# Exploring nanobody substitutions against an anti-sigma factor antagonist

The target is an anti-sigma factor antagonist from Nocardiaceae, or possibly one domain of it.

Target sequence: MPDSSSGPRFEIEVEAFGSTSVVTVIGDIDMTTTESFRSAIESALTASPTALVVDFTEVGFLGTSAMTVLVSAHDRVGEETSILVVANKPATRRPFELAGLTDVLSVHSTRTSAVESAQGSGPGTD

Starting nanobody, numbered sequentially along the chain: QVQLQESGGGLVQAGGSLRLSCAASGSSISGSYLGWYRQAPGKQREFVAISGPRSTKYAGSVKGRFTISRDNAKNTVYLQMNSLEPEDTAVYYCNVLRDDGVYWGQGTQVTVSA

Here is the predicted structure of the unmutated complex.
């Protein structure tokens, strides 16, 4: 019989929707996967989007290094690109809350909310 | 590990100025992301300012009045607070975000009297 074993899954998809880039992550972001995550964020930003949506819905563990990647990206792009995070579980939302980053990065419970916020982004929105 | 100590708080009249300091020990803050937060009695802690190596971000309520800065040689981040209002009364905390964790200071009290 064929061996049906499969290892832990880590996948990243980068997509563009108009001026919004969406990065979808499946699996865990820890010290072994951080550089793959960093590279995906950098790739998504090469198009100079007005918004970057980072979707952690299928992420099981979000290490502190994932937050440093996003804050570094925010530092680089400033106000030219809005960075929005989809984090709907305690495992992905609590790290941002504990770090005090929920007002630095726009954190949403659903992709729909993040994308709608990105489309309405402009002067006077957080 | 990084340890943070805020100082420079106190009592000031509305319209006045204070400069807060957050001294770090145990590791260099160079290349780190550092923030200021505040918590008034009975309220949730709120964001004030964050500094990365290249840029800063401010809460809308403090933009134009507060300035975050850093001195890497002294391993210290500052918050210059001008045009203070009674609504700025709070305990002010600094933090630093690193790959290995988030580190918080103990806080310093700022009280703005009318």
């Amino acid at each position: 019989m064929p061996d049906s074993s499969s290892g832990p899954r880590f996948e990243i998809e980068v997509e563009a929707f108009g001026s919004t880039s969406v990065v979808t992550v499946i699996g865990d972001i820890d010290m072994t996967t951080t550089e793959s995550f960093r590279s995906a964020i950098e790739s998504a930003l090469t198009a100079s989007p007005t918004a970057l949506v980072v979707d952690f819905t299928e992420v099981g563990f979000l290490g502190t290094s994932a937050m440093t990647v996003l804050v570094s990206a925010h530092d680089r792009v400033g106000e030219e690109t809005s960075i929005l995070v989809v984090a709907n579980k305690p495992a992905t939302r609590r790290p941002f809350e504990l770090a005090g980053l929920t007002d630095v990065l726009s954190v949403h419970s659903t992709r729909t909310s993040a994308v709608e916020s990105a489309q309405g982004s402009g002067p006077g929105t957080d | 590990q990084v340890q943070l100590q805020e100082s420079g708080g106190g009592l000031v009249q509305a319209g006045g100025s204070l400069r807060l300091s957050c001294a770090a020990s145990g590791s260099s803050i160079s290349g780190s992301y550092l923030g200021w937060y505040r918590q008034a009695p009975g309220k949730q802690r709120e964001f004030v300012a964050i500094s990365g190596p290249r840029s800063t971000k401010y809460a809308g309520s403090v933009k134009g009045r507060f300035t975050i800065s850093r001195d890497n040689a002294k391993n210290t981040v500052y918050l210059q607070m001008n045009s203070l209002e009674p609504e700025d009364t709070a305990v002010y905390y600094c933090n630093v975000l690193r790959d290995d964790g988030v580190y918080w200071g103990q806080g310093t009290q700022v009280t703005v009297s009318a």

Every structure and binding outcome here comes from computation rather than experiment.

## Isoleucine in place of Tyr33, leucine in place of Lys57, threonine in place of Asp99

What does one substitution in each of the nanobody's binding loops, CDR1, CDR2 and CDR3, do? This design is expected to be a weaker binder than the start, which is kept.

Ile33 touches target Thr68 and Val71 but lacks tyrosine's hydrogen bond to Ser72 and its contact with Asp75. Leu57 rests against target His74, whereas lysine hydrogen-bonded to the backbone of Asp103 and Val104. Thr99 trades a hydrogen bond to target Thr68 for contact with Ser65. Any of these lost polar bonds could contribute.

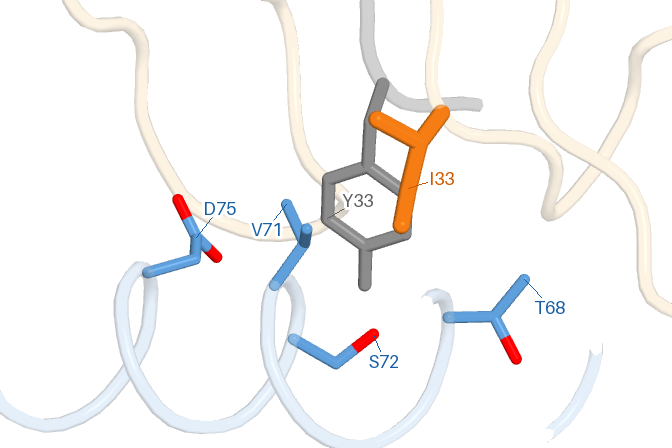
Isoleucine in place of Tyr33 near target Thr68, Val71, Ser72 and Asp75, with the old side chain gray, the new one orange and the target's residues blue. Dashes in these pictures mark polar contacts in a single prediction; the text follows the consensus of the predictions, so the two can differ.

## Leucine in place of Pro53, glutamine in place of Arg98

How does the nanobody fare without a CDR2 proline and a CDR3 charge? A stronger binder is expected, and this becomes the best design so far.

Pro53 only grazes target Asp75, while Leu53 hydrogen-bonds to it through the backbone. Proline has no amide hydrogen to donate, which may explain the difference. Gln98, like arginine, just brushes target Thr64 and Thr68, and the binder's Tyr33 loses contact with Asp75. The new bond is a plausible source of the gain, though neither substitution is tested alone.

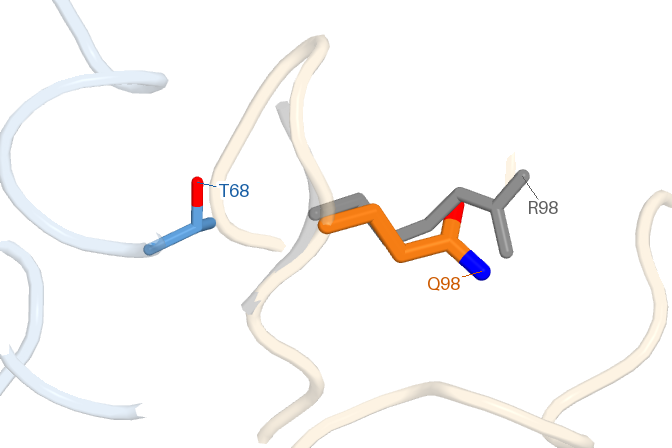
Glutamine in place of Arg98 beside target Thr68.

## Phenylalanine in place of Tyr33, arginine in place of Gly52, tyrosine in place of Leu53

What if CDR1 loses a hydroxyl while CDR2 gains bulk? The result is expected to be a stronger binder, so all three substitutions carry forward.

Phe33 gives up the hydrogen bond to target Ser72 but lies against Thr68, Val71 and Ser72. Where glycine hardly reached the target helix, Arg52 packs against Val71 and Asp75, hydrogen-bonds to His74 and forms a salt bridge with Asp75. Tyr53 keeps the backbone bond. Elsewhere, binder Asp99 gains contact with target Ser65, and Leu97 loses Val71. Fuller coverage of the helix probably helps.

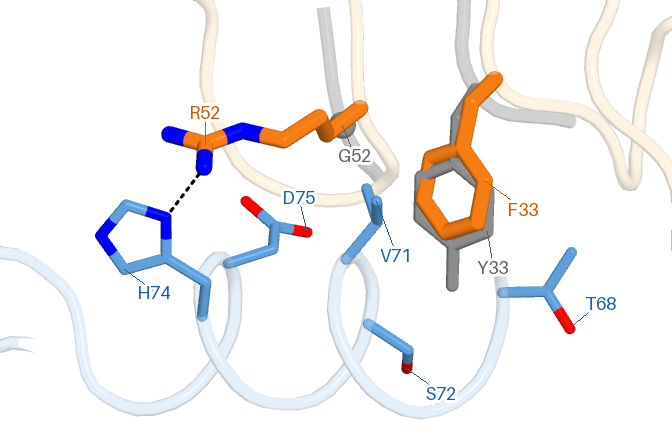
Phenylalanine in place of Tyr33 and arginine in place of Gly52, with target Thr68, Val71, Ser72, His74 and Asp75.

## Methionine in place of Phe33, phenylalanine in place of Tyr53, aspartate in place of Asn95

What follows from changing all three loops, with a new charge in CDR3? This design is expected to be a much weaker binder and is set aside.

No reliable binding pose emerges, so only the earlier contacts offer clues. Methionine removes the flat ring lying on the target helix. Asn95 hydrogen-bonded to the backbone of target Ala99, and aspartate could not replace it as a donor.

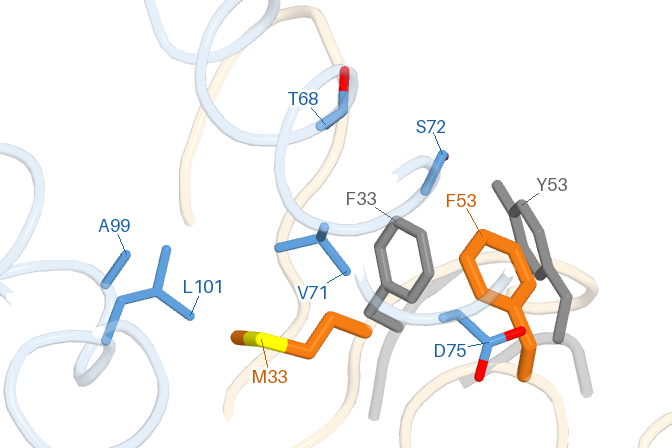
Methionine in place of Phe33 and phenylalanine in place of Tyr53, with target Thr68, Val71, Ser72, Asp75, Ala99 and Leu101.

## Leucine in place of Arg52, tyrosine in place of Lys57, asparagine in place of Gln98

How do two neutralized CDR2 charges and a shorter CDR3 amide play out? A far weaker binder is expected, leaving the best design so far unchanged.

Leu52 still touches target Val71 and Asp75, but the salt bridge and the His74 hydrogen bond disappear. Tyr57 leans on target His74 and Val104, and Asn98 remains peripheral. Binder Arg54 and Asp99 also lose contact with target Arg76 and Ser65, respectively. No single loss clearly explains the drop.

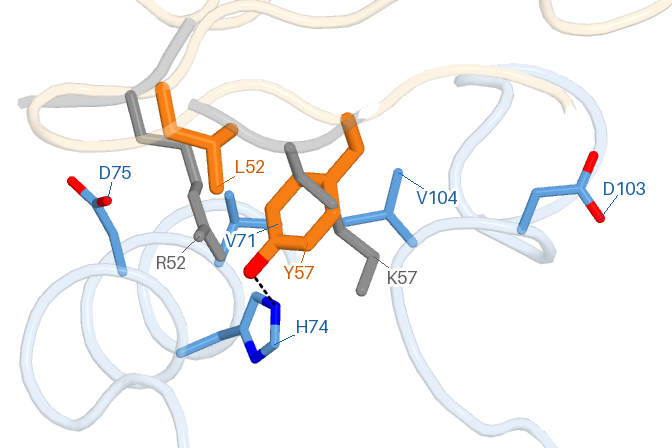
Leucine in place of Arg52 and tyrosine in place of Lys57, with target Val71, His74, Asp75, Asp103 and Val104.

## Leucine in place of Phe33, glycine in place of Tyr53

What happens when CDR1 and CDR2 each lose an aromatic ring? The design is expected to be a much weaker binder, and neither substitution stays.

The complex cannot be modelled with confidence. Leucine may cover target Thr68, Val71 and Ser72 less well than phenylalanine, while glycine could loosen the backbone that bonds to Asp75.

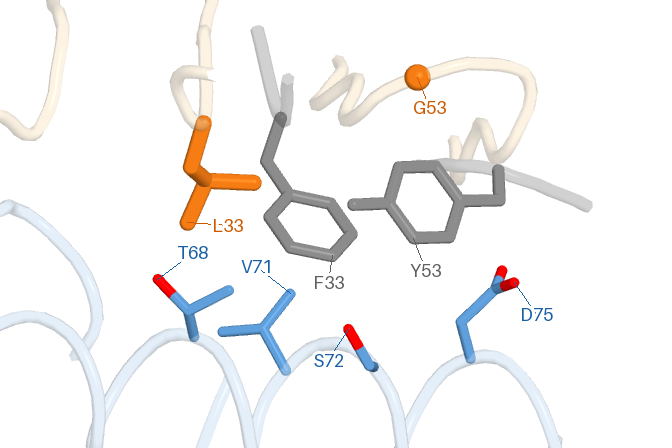
Leucine in place of Phe33 and glycine in place of Tyr53 near target Thr68, Val71, Ser72 and Asp75.

## Glycine in place of Tyr53 and Arg54, methionine in place of Leu97

What comes of neighboring glycines in CDR2 and an unbranched side chain in CDR3? This combination is expected to be a far weaker binder and is dropped.

Its position on the target is uncertain. Tyr53 and Arg54 both made backbone hydrogen bonds to target Asp75, and two glycines may make that arrangement costlier to hold. Also replaced are Arg54's packing against target Asp75 and Arg76, and Leu97's against Thr68.

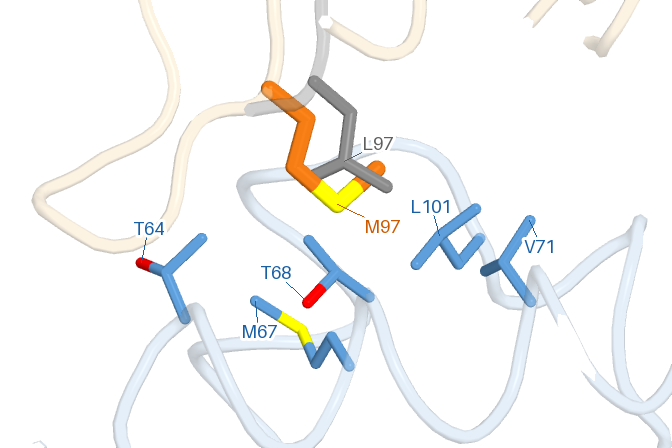
Methionine in place of Leu97 among target Thr64, Met67, Thr68, Val71 and Leu101.

## Tyrosine in place of Lys57, asparagine in place of Gln98, leucine in place of Val102

How does this CDR2 ring fare alongside two modest CDR3 changes? Again a much weaker binder is expected, so nothing carries forward.

There is no dependable pose. Lys57 and Gln98 had only glancing contacts, which explain little, while Val102 sat against target Ala99, where leucine might crowd. The earlier design with both Tyr57 and Asn98 also declined sharply, casting suspicion on that pair.

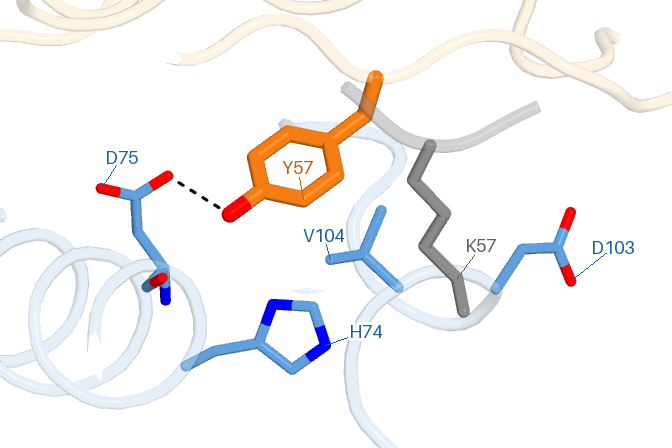
Tyrosine in place of Lys57 near target His74, Asp75, Asp103 and Val104.

## Leucine in place of Arg54, aspartate in place of Ser55 and Lys57

What if CDR2 turns from positive toward negative? This design is expected to be a far weaker binder and is discarded.

No convincing complex is predicted. Arg54 and Ser55 hydrogen-bonded to target Asp75, and Lys57 lay near Asp103. Both new carboxylates would therefore approach acidic target residues, making repulsion a reasonable explanation.

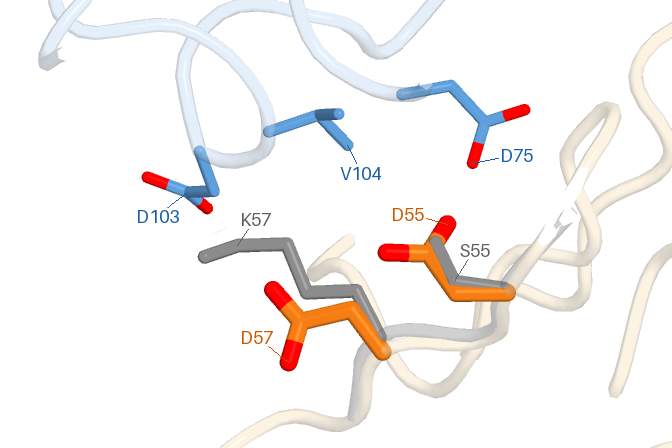
Aspartate in place of Ser55 and Lys57, overlaid on the earlier design's pose near target Asp75, Asp103 and Val104.

## Leucine in place of Tyr53

What does this CDR2 substitution do alone? It is expected to be about as strong a binder, and Tyr53 stays.

Both residues hydrogen-bond to target Asp75 through the backbone, so the ring appears dispensable. This suggests that the earlier three-part gain came from Phe33, Arg52 or both.

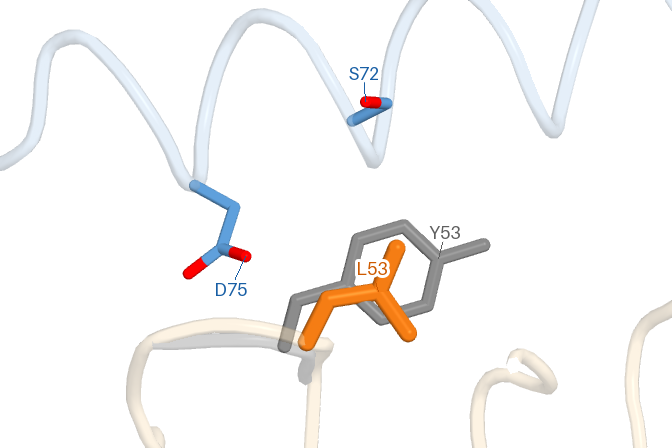
Leucine in place of Tyr53 beside target Ser72 and Asp75.

## Histidine in place of Tyr53, leucine in place of Ser55, threonine in place of Gly101

What results from reshaping CDR2 while adding a side chain in CDR3? A much weaker binder is expected, and the best design so far stands.

With no trustworthy pose, the cause is uncertain. Leucine would put a bulky hydrocarbon where Ser55 bonded to target Asp75, possibly crowding the loop's backbone bonds. Binder Gly101 scarcely met target Thr64, but threonine might restrict CDR3's shape.

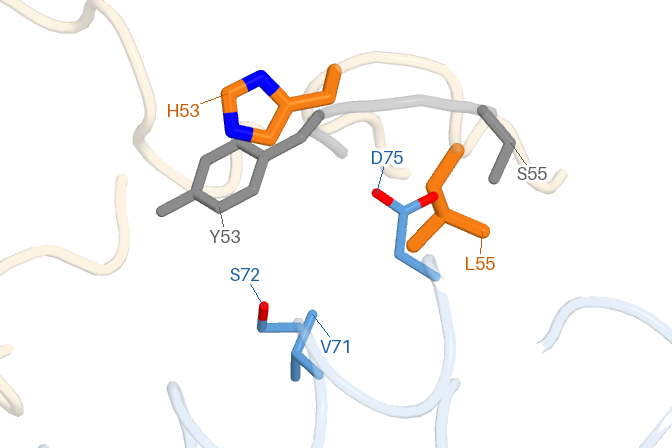
Leucine in place of Ser55 and histidine in place of Tyr53, overlaid on the earlier design's pose near target Val71, Ser72 and Asp75.

## Tyrosine in place of Phe33, tryptophan in place of Arg52, glutamate in place of Gly101

How do larger rings in CDR1 and CDR2 combine with an acid in CDR3? Together they give what is expected to be a far weaker binder, so none is kept.

The binding arrangement is unresolved. Tyr33 was accommodated at the start, but beside Gly52. Paired with tryptophan, it might overfill the space by target Val71 and Asp75. Glu101 adds charge where the contacts say little.

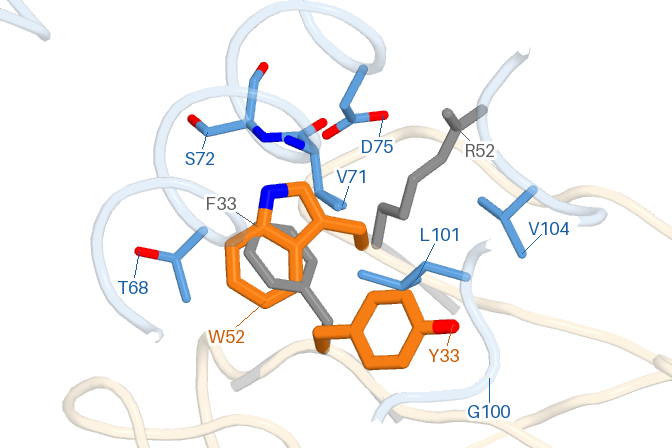
Tryptophan in place of Arg52 and tyrosine in place of Phe33, overlaid on the earlier design's pose with target Thr68, Val71, Ser72, Asp75, Gly100, Leu101 and Val104.

## Methionine in place of Arg52

What does a long, neutral side chain do at this CDR2 position? This design is expected to be a stronger binder and becomes the best design so far.

Met52 packs against target Val71, His74 and Asp75, giving up arginine's hydrogen bond and salt bridge. Since this substitution is isolated, the charge is evidently unnecessary in the prediction. A slender, flexible side chain may fit the helix without the cost of partly burying a charge. Hydrophobicity alone may not suffice, given the leucine and tryptophan designs, though those carried other changes.

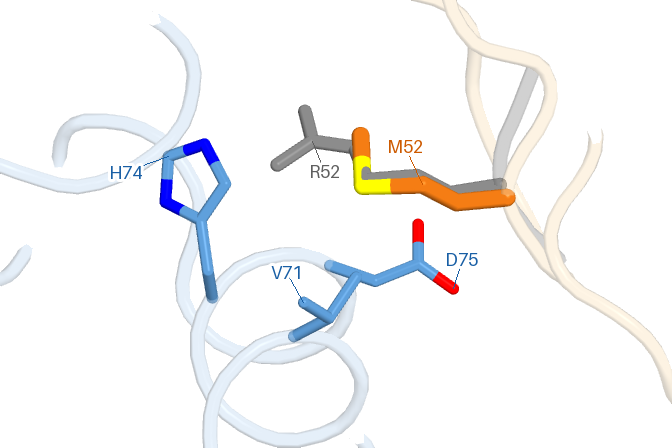
Methionine in place of Arg52 against target Val71, His74 and Asp75.

## Lysine in place of Tyr53, glycine in place of Ser55

What happens when CDR2 gains a charge and loses serine's side chain? The design is expected to be a similarly strong binder, so Tyr53 and Ser55 remain.

Both positions keep their backbone hydrogen bonds to target Asp75, although serine's side-chain bond vanishes. The backbone seems to do most of the work, unless lysine offsets that loss.

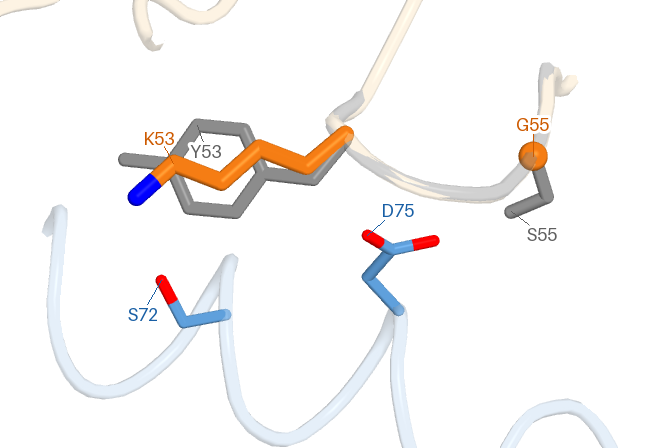
Lysine in place of Tyr53 and glycine in place of Ser55 near target Ser72 and Asp75.

## Threonine in place of Asp99

How does this CDR3 substitution fare by itself? Little change in binding strength is expected, and Asp99 is retained.

Threonine preserves the packing and backbone-to-backbone hydrogen bond with target Ser65, while packing against Thr68 replaces a hydrogen bond to it. In hindsight, the first design's decline more likely involved positions 33 or 57, although the background differs.

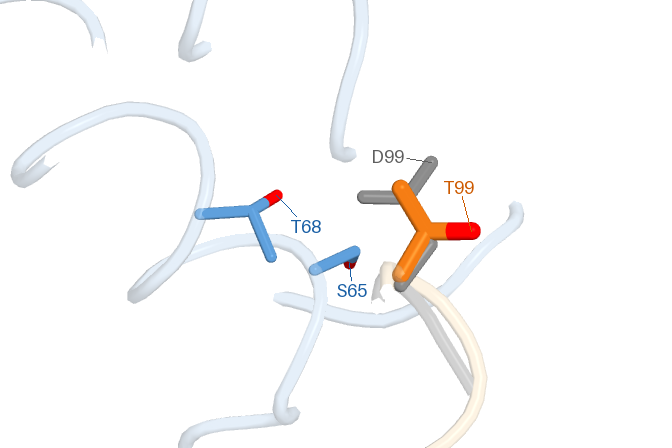
Threonine in place of Asp99 beside target Ser65 and Thr68.

## Valine in place of Met52, phenylalanine in place of Arg54

What do a short branched residue and a ring bring to CDR2? A far weaker binder is expected, and both are left behind.

The model offers no firm pose. Valine may be too short to span target Val71, His74 and Asp75. Phenylalanine removes a like charge near target Arg76, but also replaces the arginine packed against Asp75.

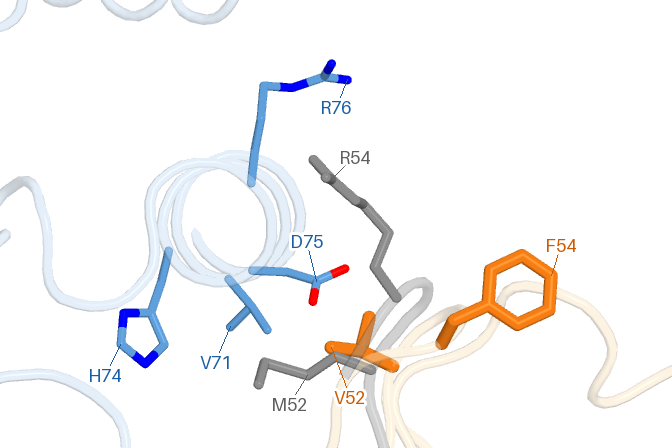
Valine in place of Met52 and phenylalanine in place of Arg54, overlaid on the earlier design's pose near target Val71, His74, Asp75 and Arg76.

## Tyrosine in place of Met52, alanine in place of Lys57

What if one CDR2 side chain grows while another shrinks? This design is expected to be a much weaker binder and is not taken forward.

Its placement is unreliable. A rigid ring may not fit where methionine met the target helix, and alanine cannot reproduce Lys57's hydrogen bond to the backbone of target Val104.

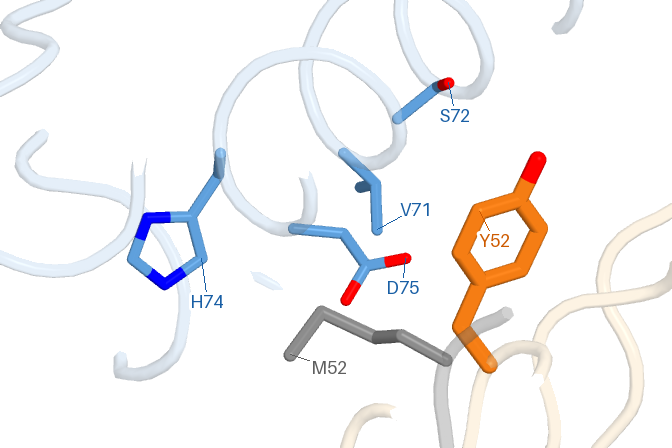
Tyrosine in place of Met52, overlaid on the earlier design's pose near target Val71, Ser72, His74 and Asp75.

## Leucine in place of Met52, tyrosine in place of Lys57, alanine in place of Val102

How do these CDR2 substitutions fare with a smaller CDR3 residue? The combination is expected to be a far weaker binder, so the best design so far holds.

No pose can be assigned confidently. Leucine branches where methionine extended along the helix, tyrosine removes lysine's bond to target Val104, and alanine offers less surface to target Ala99. Their effects cannot be separated.

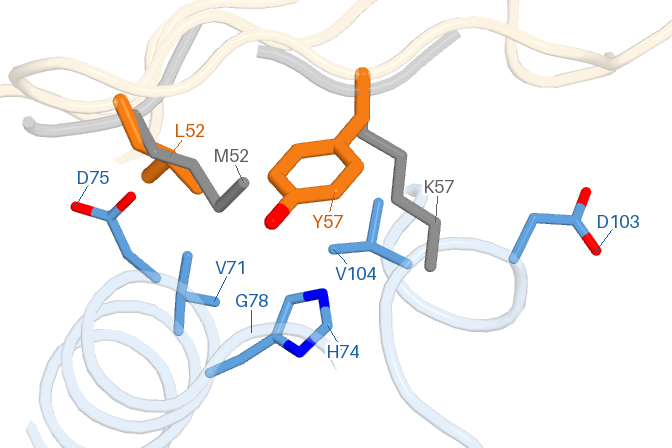
Tyrosine in place of Lys57 and leucine in place of Met52, overlaid on the earlier design's pose with target Val71, His74, Asp75, Gly78, Asp103 and Val104.

## What this target wants from a binder

The best design overall has phenylalanine in place of Tyr33, methionine in place of Gly52, tyrosine in place of Pro53 and glutamine in place of Arg98. It is expected to be a much stronger binder than the start, and its interface is confidently modelled.

Final nanobody: QVQLQESGGGLVQAGGSLRLSCAASGSSISGSFLGWYRQAPGKQREFVAISMYRSTKYAGSVKGRFTISRDNAKNTVYLQMNSLEPEDTAVYYCNVLQDDGVYWGQGTQVTVSA

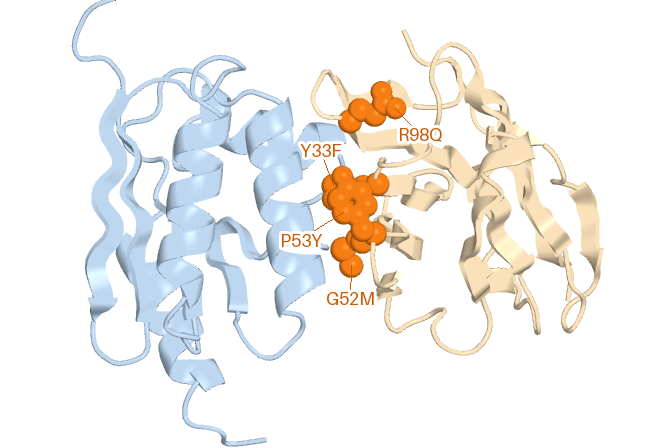
The whole final complex, with the target pale blue, the binder pale orange and side chains that differ from the start as orange spheres.

The predictions favor nonpolar coverage of the target helix around Val71: phenylalanine at binder position 33 and slender methionine at 52, with Leu97 against target Thr68 and Leu101. They also favor backbone hydrogen bonds from binder positions 53 to 55 to target Asp75. Position 53 accepts tyrosine, leucine or lysine in the designs tried, and 55 seems to need a small residue. At binder position 99, aspartate or threonine maintains the backbone bond to target Ser65.

On the other side, binder Lys57 bonds to the backbone of target Val104, Asn95 to that of Ala99, and Val102 packs against Ala99. The unaltered framework contributes too: Tyr37 meets target Gly100, Phe47 meets Asp103 and Val104, and Trp104 meets Leu98 and Ala99. CDR2's Ile50 also rests on target Val104.

The predictions disfavor acids facing target Asp75 and Asp103, branched or aromatic residues at binder position 52, aliphatic residues at 33, glycine at 53, and replacing Arg54 or Lys57. These warnings all come from combined substitutions, so they are less certain than the predicted preference for methionine over arginine at 52.